The target is a bacterial toxin of the death-on-curing family, the toxin half of a type II toxin-antitoxin system. The sequence shown may be only one domain of it.

Target sequence: MDGASAARARPIGGGGHREAARPADDETGRVVPRYLTTEELVDLAVVAAGPTVGIRDIGLLESAAARPQTSVFGSEAYESLLEKAAALLHSIVANHPLVDGNKRLGFLAAATFLELNGLRLADPDAVEDKAYDLVIAVASGRLAEVGEIADGLLALLAE

The binder is a designed miniprotein of 93 residues.

Starting binder sequence: SESDDRKEMIKVFHLLRESRRIFEETEEIYYRKVPESGSSEDDGGDEETREKRKEILAEVIREFLKEIVEENGGEEDIEAKVAITSVLVSELL

Co-folded model of the target and the binder:
Amino acid sequence: MDGASAARARPIGGGGHREAARPADDETGRVVPRYLTTEELVDLAVVAAGPTVGIRDIGLLESAAARPQTSVFGSEAYESLLEKAAALLHSIVANHPLVDGNKRLGFLAAATFLELNGLRLADPDAVEDKAYDLVIAVASGRLAEVGEIADGLLALLAE
Amino acid sequence: SESDDRKEMIKVFHLLRESRRIFEETEEIYYRKVPESGSSEDDGGDEETREKRKEILAEVIREFLKEIVEENGGEEDIEAKVAITSVLVSELL
């Protein structure tokens, strides 16, 4: 059941200890998401806030990078790509890993995560206000629930 | 200040959009420059090979953007677009 999508079939799994037999691959066709690394978040921070960006707490970037793939007792805390992007956005914007530019980084990271995983954003000219309002709502605490933030991200996607 | 925050975030949104388009326009050129027939099993585990592919991608994108600037003027933030594009295509490198 813990099947990962595989452009290349590498059946390494726990074949050596197959006792508690694990169910077959993910038959729903679910693809394993591509997650941003801490190093990639630092790269994006330079883009968002400039080459002199101050990282206030690198551990908060590490936590943000890990948040979308959080697992609780074998179940993913954030099942959909939109929920995963929302968790990433919230983690950065609410916890402030940078001295400045957290709203910019939070948006860039979430948007990049969606694009990496095949969810294309609409033309910025068409959704600028929605994008900004979403980020401000998260920053102010008016939106703190991942599901509500994910709904806001859905509204930014291309058809 | 709030107006400045909005402007800066929207600029980042545009950079991401443009970076996606740039990769789509340069992808074929990138693949021509990368050795296609690596070993049959594993050409992705070598850190040196991955770094070389990043350099090739960066060079292709920079040359593409410089040509646009020379013909039309006005293109900015070449290095930012290289950085975002490199993240967007990391699985290809």

Where do the two meet? On the target, the site is mostly helical, with loops at its edge. It has a greasy groove lined by F107, L108, A111, L121, P124, V127 and A131, and a charged rim that includes the positive K103, R104 and R120 and the negative E115, E128 and D129. The binder lays its helix 1 along this surface, with F13 and L16 facing greasy residues and D5, R6, R20 and E24 pairing with charges. Its helix 3 adds contacts near the target's R34, E40 and V47.

Every structure here is modelled, and every change in binding is a model's forecast, not a laboratory result. Each design alters the baseline, meaning the best design so far.

Trial 1: M9→I

Problem: M9 sits on the binder's helix 1. Would M9→I be a step backward for this binder?

Solution: No, the prediction is more like standing still, so the baseline stays. M9 touches the target's R104, F107, A131, Y132 and V135; I9 keeps F107, Y132 and V135. Isoleucine is also greasy, which probably preserves enough of the contact.

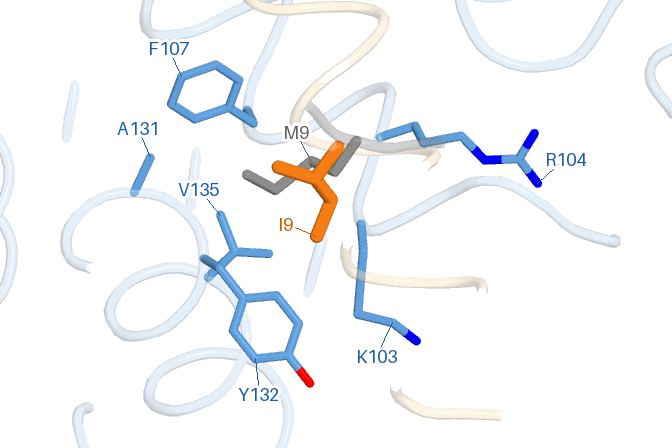
M9→I, with the old side chain in gray, the new one in orange and the target's K103, R104, F107, A131, Y132 and V135 in blue. Dashes in these pictures mark polar contacts in a single prediction; the text counts only contacts that most of the models share.

Trial 2: F13→H + R21→E + E41→D

Problem: Two changes fall on helix 1 and one, at E41, in a loop. Can this variant out-bind the baseline?

Solution: No, it is predicted to tie, and the baseline stays. F13 rests against the target's F107, L121, P124, V127 and A131, while H13 keeps only F107 and P124. Residues 21 and 41 have no steady target contact before or after. Histidine's aromatic ring may partly stand in for phenylalanine's.

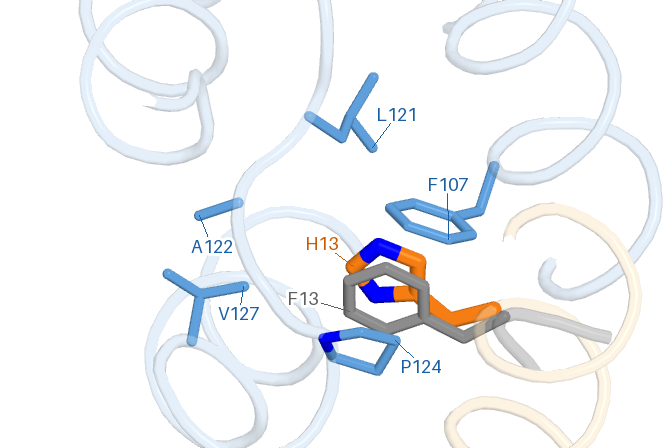
F13→H, with the old binder laid onto the new pose, beside the target's F107, L121, A122, P124 and V127.

Trial 3: E2→L

Problem: E2 lies near the start of helix 1. What does E2→L do to binding?

Solution: Nothing notable; predicted binding holds steady and the baseline is unchanged. E2 reaches the target's Y132 through a backbone hydrogen bond, and L2 makes only slight contact there. The glutamate side chain was not making that bond, so losing it may cost little.

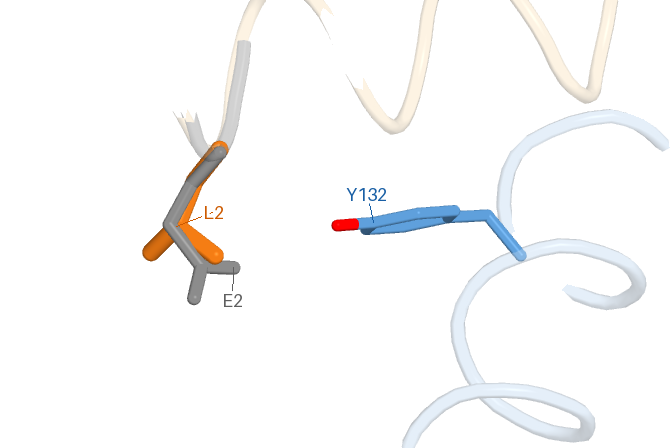
E2→L beside the target's Y132.

Trial 4: L16→S

Problem: L16 is in the middle of helix 1. Would you expect L16→S to help this binder engage the target?

Solution: No, it should hinder engagement, and by a large margin in the prediction. The change is dropped. L16 packs against the target's A111 and T112; with S16 the model finds no placement it trusts, so there are no new contacts to read. Serine is small and polar, and likely leaves a greasy gap unfilled.

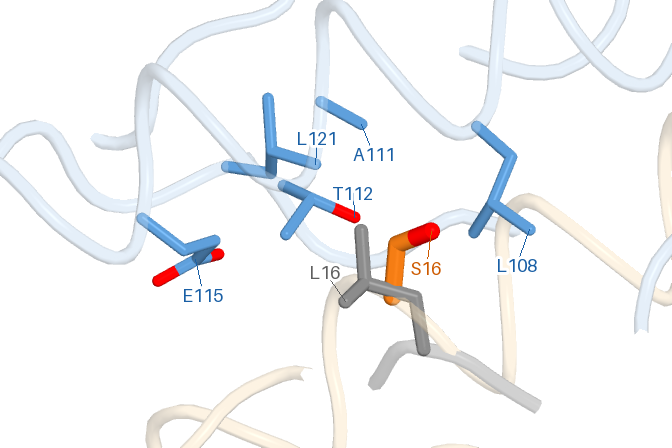
L16→S near the target's L108, A111, T112, E115 and L121.

Trial 5: R6→K

Problem: R6 is on helix 1. Would R6→K be a step backward?

Solution: No, predicted binding stands still, and the baseline remains. R6 forms salt bridges with the target's E128 and D129 and lies against Y132. K6 keeps D129 and Y132 but loses the E128 bridge, in a slightly moved pose where V12 also leaves A48. The retained positive charge probably matters most.

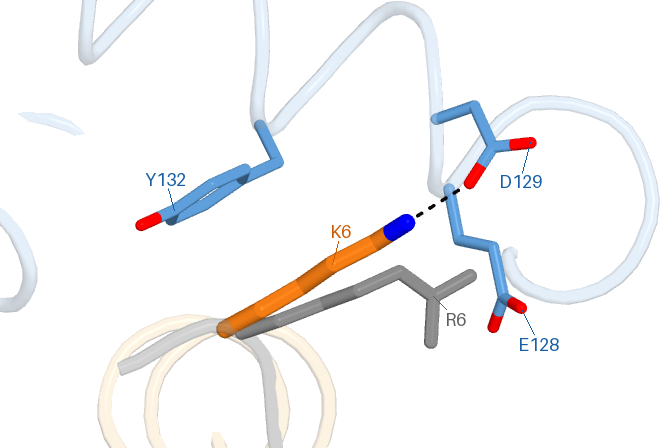
R6→K, with the old binder laid onto the new pose, beside the target's E128, D129 and Y132.

Trial 6: R17→Y

Problem: R17 is further along helix 1. Can the R17→Y variant out-bind the baseline?

Solution: No, the prediction is a tie, so the change is not kept. R17 hydrogen-bonds to the backbone of the target's L121 and touches P124. Y17 gives up that bond but covers A122, D123 and P124. The broader contact of a large aromatic ring may offset the lost bond.

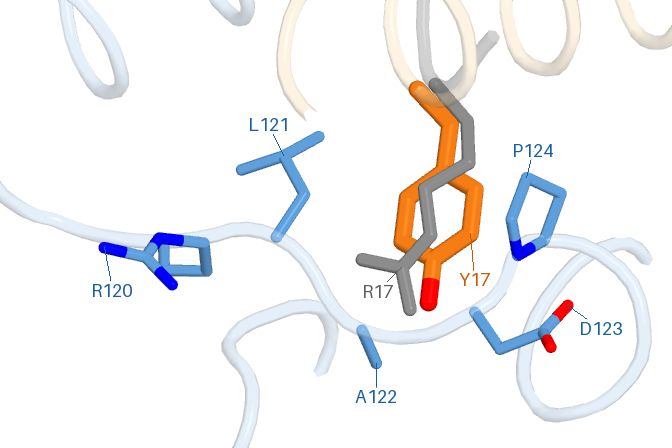
R17→Y beside the target's R120, L121, A122, D123 and P124.

Trial 7: F13→W

Problem: Back to position 13, now with a larger aromatic. What does F13→W do to binding?

Solution: It weakens predicted binding, and the baseline stands. Yet W13 keeps all five of F13's target contacts, F107, L121, P124, V127 and A131, and adds L156. Elsewhere, M9 loses R104 while L88 gains L116. The contacts do not explain the drop.

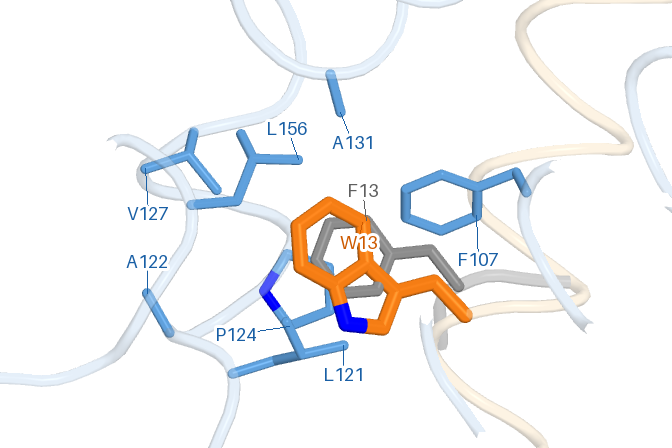
F13→W among the target's F107, L121, A122, P124, V127, A131 and L156.

Trial 8: F13→Q

Problem: What about a polar, uncharged side chain at the same place? Would you expect F13→Q to help this binder engage the target?

Solution: No, it should hinder engagement, and the baseline is kept. Q13 still touches the target's F107 and P124 and gains a hydrogen bond to the backbone of E128, but it loses L121, V127 and A131. The pose shifts, and R6 loses its salt bridge with E128. A polar group is probably a poor match for this greasy groove.

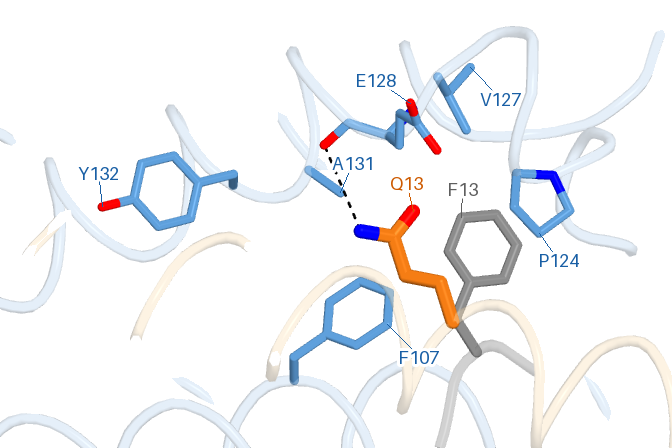
F13→Q, with the old binder laid onto the new pose, beside the target's F107, P124, V127, E128, A131 and Y132.

Trial 9: D5→E + M9→Q + R17→A

Problem: Three changes spread along helix 1. Would they be a step backward?

Solution: No, the predicted result is about level, and the baseline stays. E5 keeps D5's salt bridge with the target's K103. Q9 trades M9's contacts with F107, A131 and V135 for hydrogen bonds to the backbone of K103 and R104. A17 keeps P124 but loses the bond to L121. The new polar bonds may balance the lost greasy contact, though the trio cannot be separated.

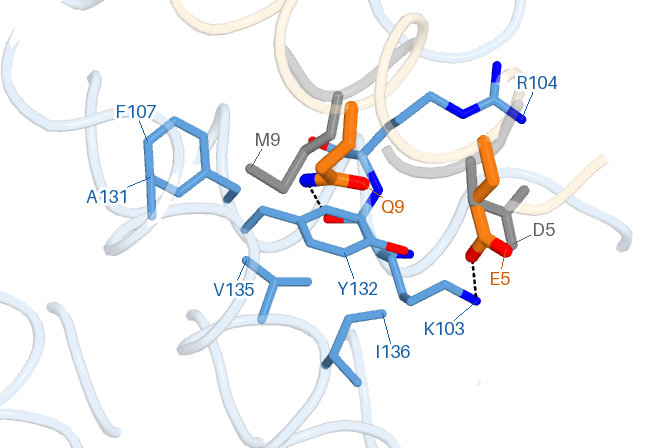
D5→E and M9→Q beside the target's K103, R104, F107, A131, Y132, V135 and I136.

Trial 10: F13→M

Problem: Can the F13→M variant, greasy but not aromatic, out-bind the baseline?

Solution: No, it is predicted to tie, and F13 remains. M13 holds on to the target's F107, P124, V127 and A131, loses L121 and picks up E128. Methionine is long and greasy, which probably suits the groove without a ring.

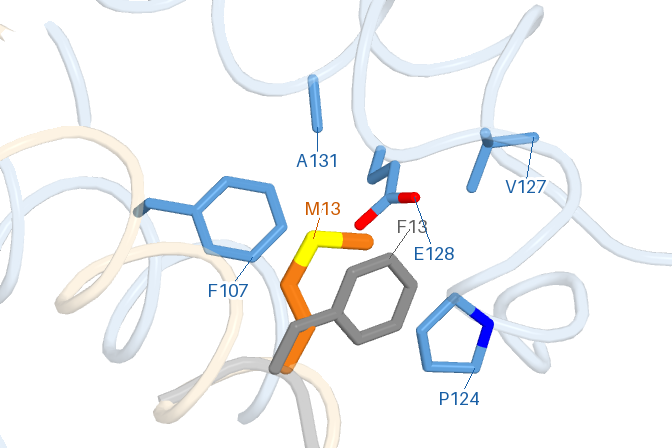
F13→M, with the old binder laid onto the new pose, beside the target's F107, P124, V127, E128 and A131.

Trial 11: R6→K + F13→R + E24→W

Problem: All three changes are on helix 1. What do they do to binding together?

Solution: They weaken it severely in the prediction, and none is carried forward. The model settles on no reliable pose, so the new contacts are unknown. R6→K alone was level, which points suspicion at the other two: a positive charge in the greasy groove, or the loss of E24's salt bridge with the target's R120. This design cannot say which.

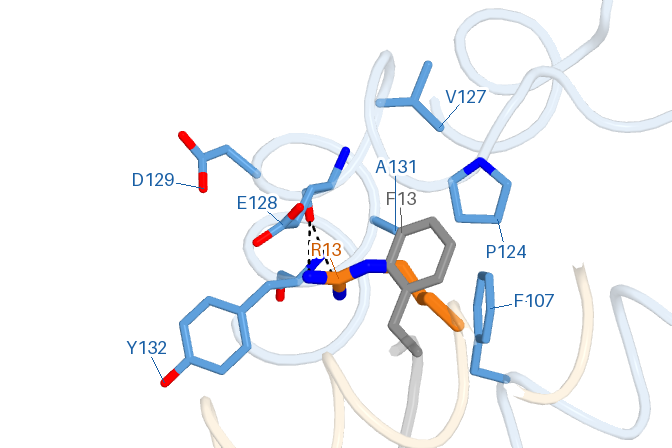
F13→R near the target's F107, P124, V127, E128, D129, A131 and Y132.

Trial 12: F13→W + L15→W + E24→D

Problem: Tryptophan returns at position 13 with two companions on helix 1. Would you expect this set to help the binder engage the target?

Solution: No, predicted engagement seems unaffected, and the baseline stays. W13 keeps F13's five target contacts, and W15 packs on V47, which L15 hardly met. D24 loses the salt bridge with R120. The wider greasy contact at 15 may make up for losses elsewhere, but the changes were not tested apart.

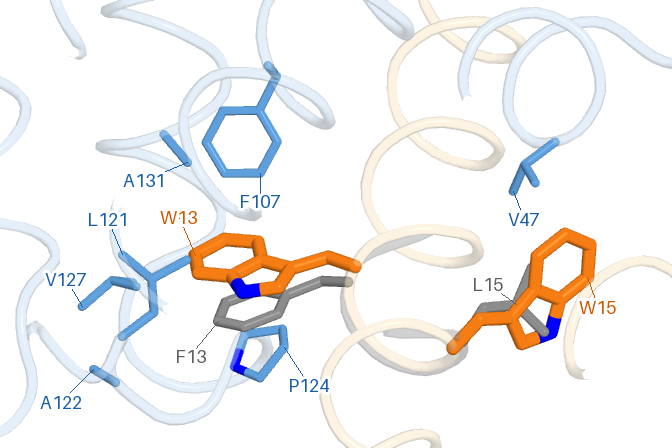
F13→W and L15→W, with the old binder laid onto the new pose, beside the target's V47, F107, L121, A122, P124, V127 and A131.

Trial 13: V12→N + V87→I + E91→R

Problem: One change is on helix 1 and two are on helix 3. Would they be a step backward?

Solution: No, a step forward in the prediction, and all three join the baseline. N12 swaps V12's contacts with the target's R104 and L108 for a hydrogen bond to the backbone of A48. I87 keeps E40 and adds L44. R91 gives up E91's salt bridge with R34 and bonds to the backbone of L116 instead. The pose shifts too, and D5 now also pairs with R104. Isoleucine's extra bulk may help, but no single change can claim the gain.

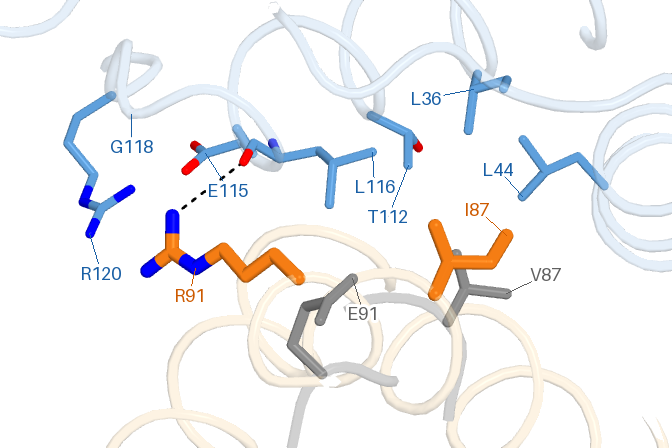
V87→I and E91→R beside the target's L36, L44, T112, E115, L116, G118 and R120.

Trial 14: M9→V + L15→I + I84→W

Problem: Two changes are on helix 1 and one is on helix 3. Can this variant out-bind the new baseline?

Solution: No, it falls far short in the prediction, and all three are dropped. V9 loses the target's A131 and V135, and I15 has no steady contact. W84 keeps V47 and adds L44 and T112, but the pose shifts: A80 leaves V47, L88 leaves E115 and S90 loses its hydrogen bond to R34. The bulky tryptophan may push helix 3 out of place, though the trio hides the culprit.

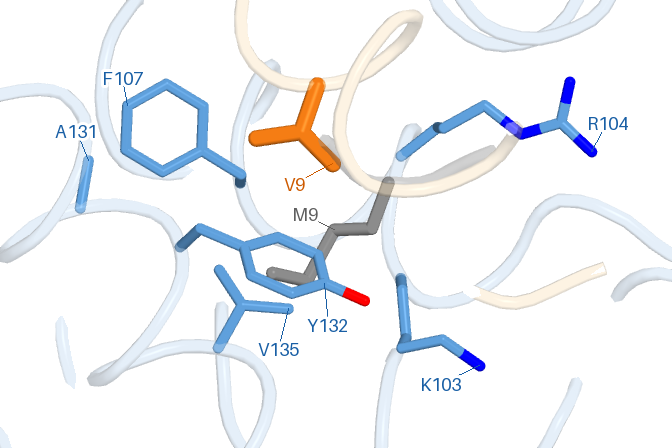
M9→V beside the target's K103, R104, F107, A131, Y132 and V135.

Trial 15: E8→L

Problem: E8 is on helix 1. What does E8→L do to binding?

Solution: It strengthens predicted binding, and L8 joins the baseline. Both E8 and L8 pack on the target's R104. Elsewhere, I87 gains L116 while N12 loses its bond to the backbone of A48. Leucine may lie better against the carbon chain of R104, but the contacts explain the gain only in part.

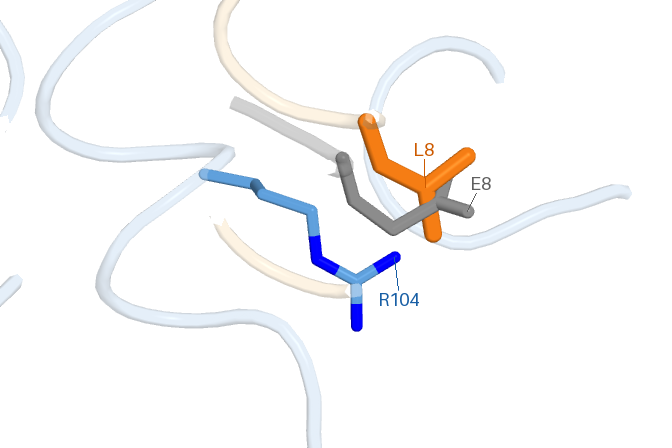
E8→L beside the target's R104.

The last baseline is the overall best, predicted to bind far better than the start. It carries E8→L, V12→N, V87→I and E91→R.

Final binder sequence: SESDDRKLMIKNFHLLRESRRIFEETEEIYYRKVPESGSSEDDGGDEETREKRKEILAEVIREFLKEIVEENGGEEDIEAKVAITSILVSRLL

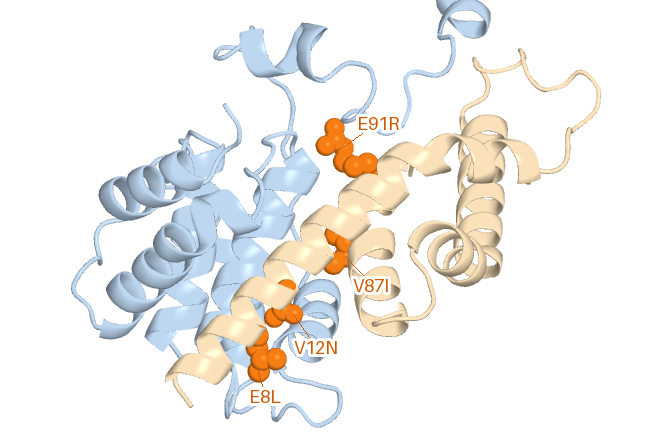
The whole final complex, with the target in pale blue, the binder in pale orange and the changed side chains as orange spheres.

What does this target want from a binder? The predictions favor a helix with a greasy core and charged flanks. Position 16 calls for leucine, since serine alone costs a great deal. Position 13 favors phenylalanine, with methionine level; glutamine is worse, arginine appears only in a failed trio, and tryptophan gives mixed results. Position 8 favors leucine over glutamate.

Around that core, charge should answer charge: a positive residue at 6 for E128 and D129, an acid at 5 for K103. E24 pairs with R120, though a set that lost this bridge still tied. Positions 2, 9 and 17 look tolerant, with the caution that valine at 9 was part of a failed trio. On helix 3, isoleucine at 87 and arginine at 91 look promising, but they arrived together with asparagine at 12 and share the credit. Best avoided are polar or charged side chains in the greasy groove and, more tentatively, a bulky tryptophan at 84.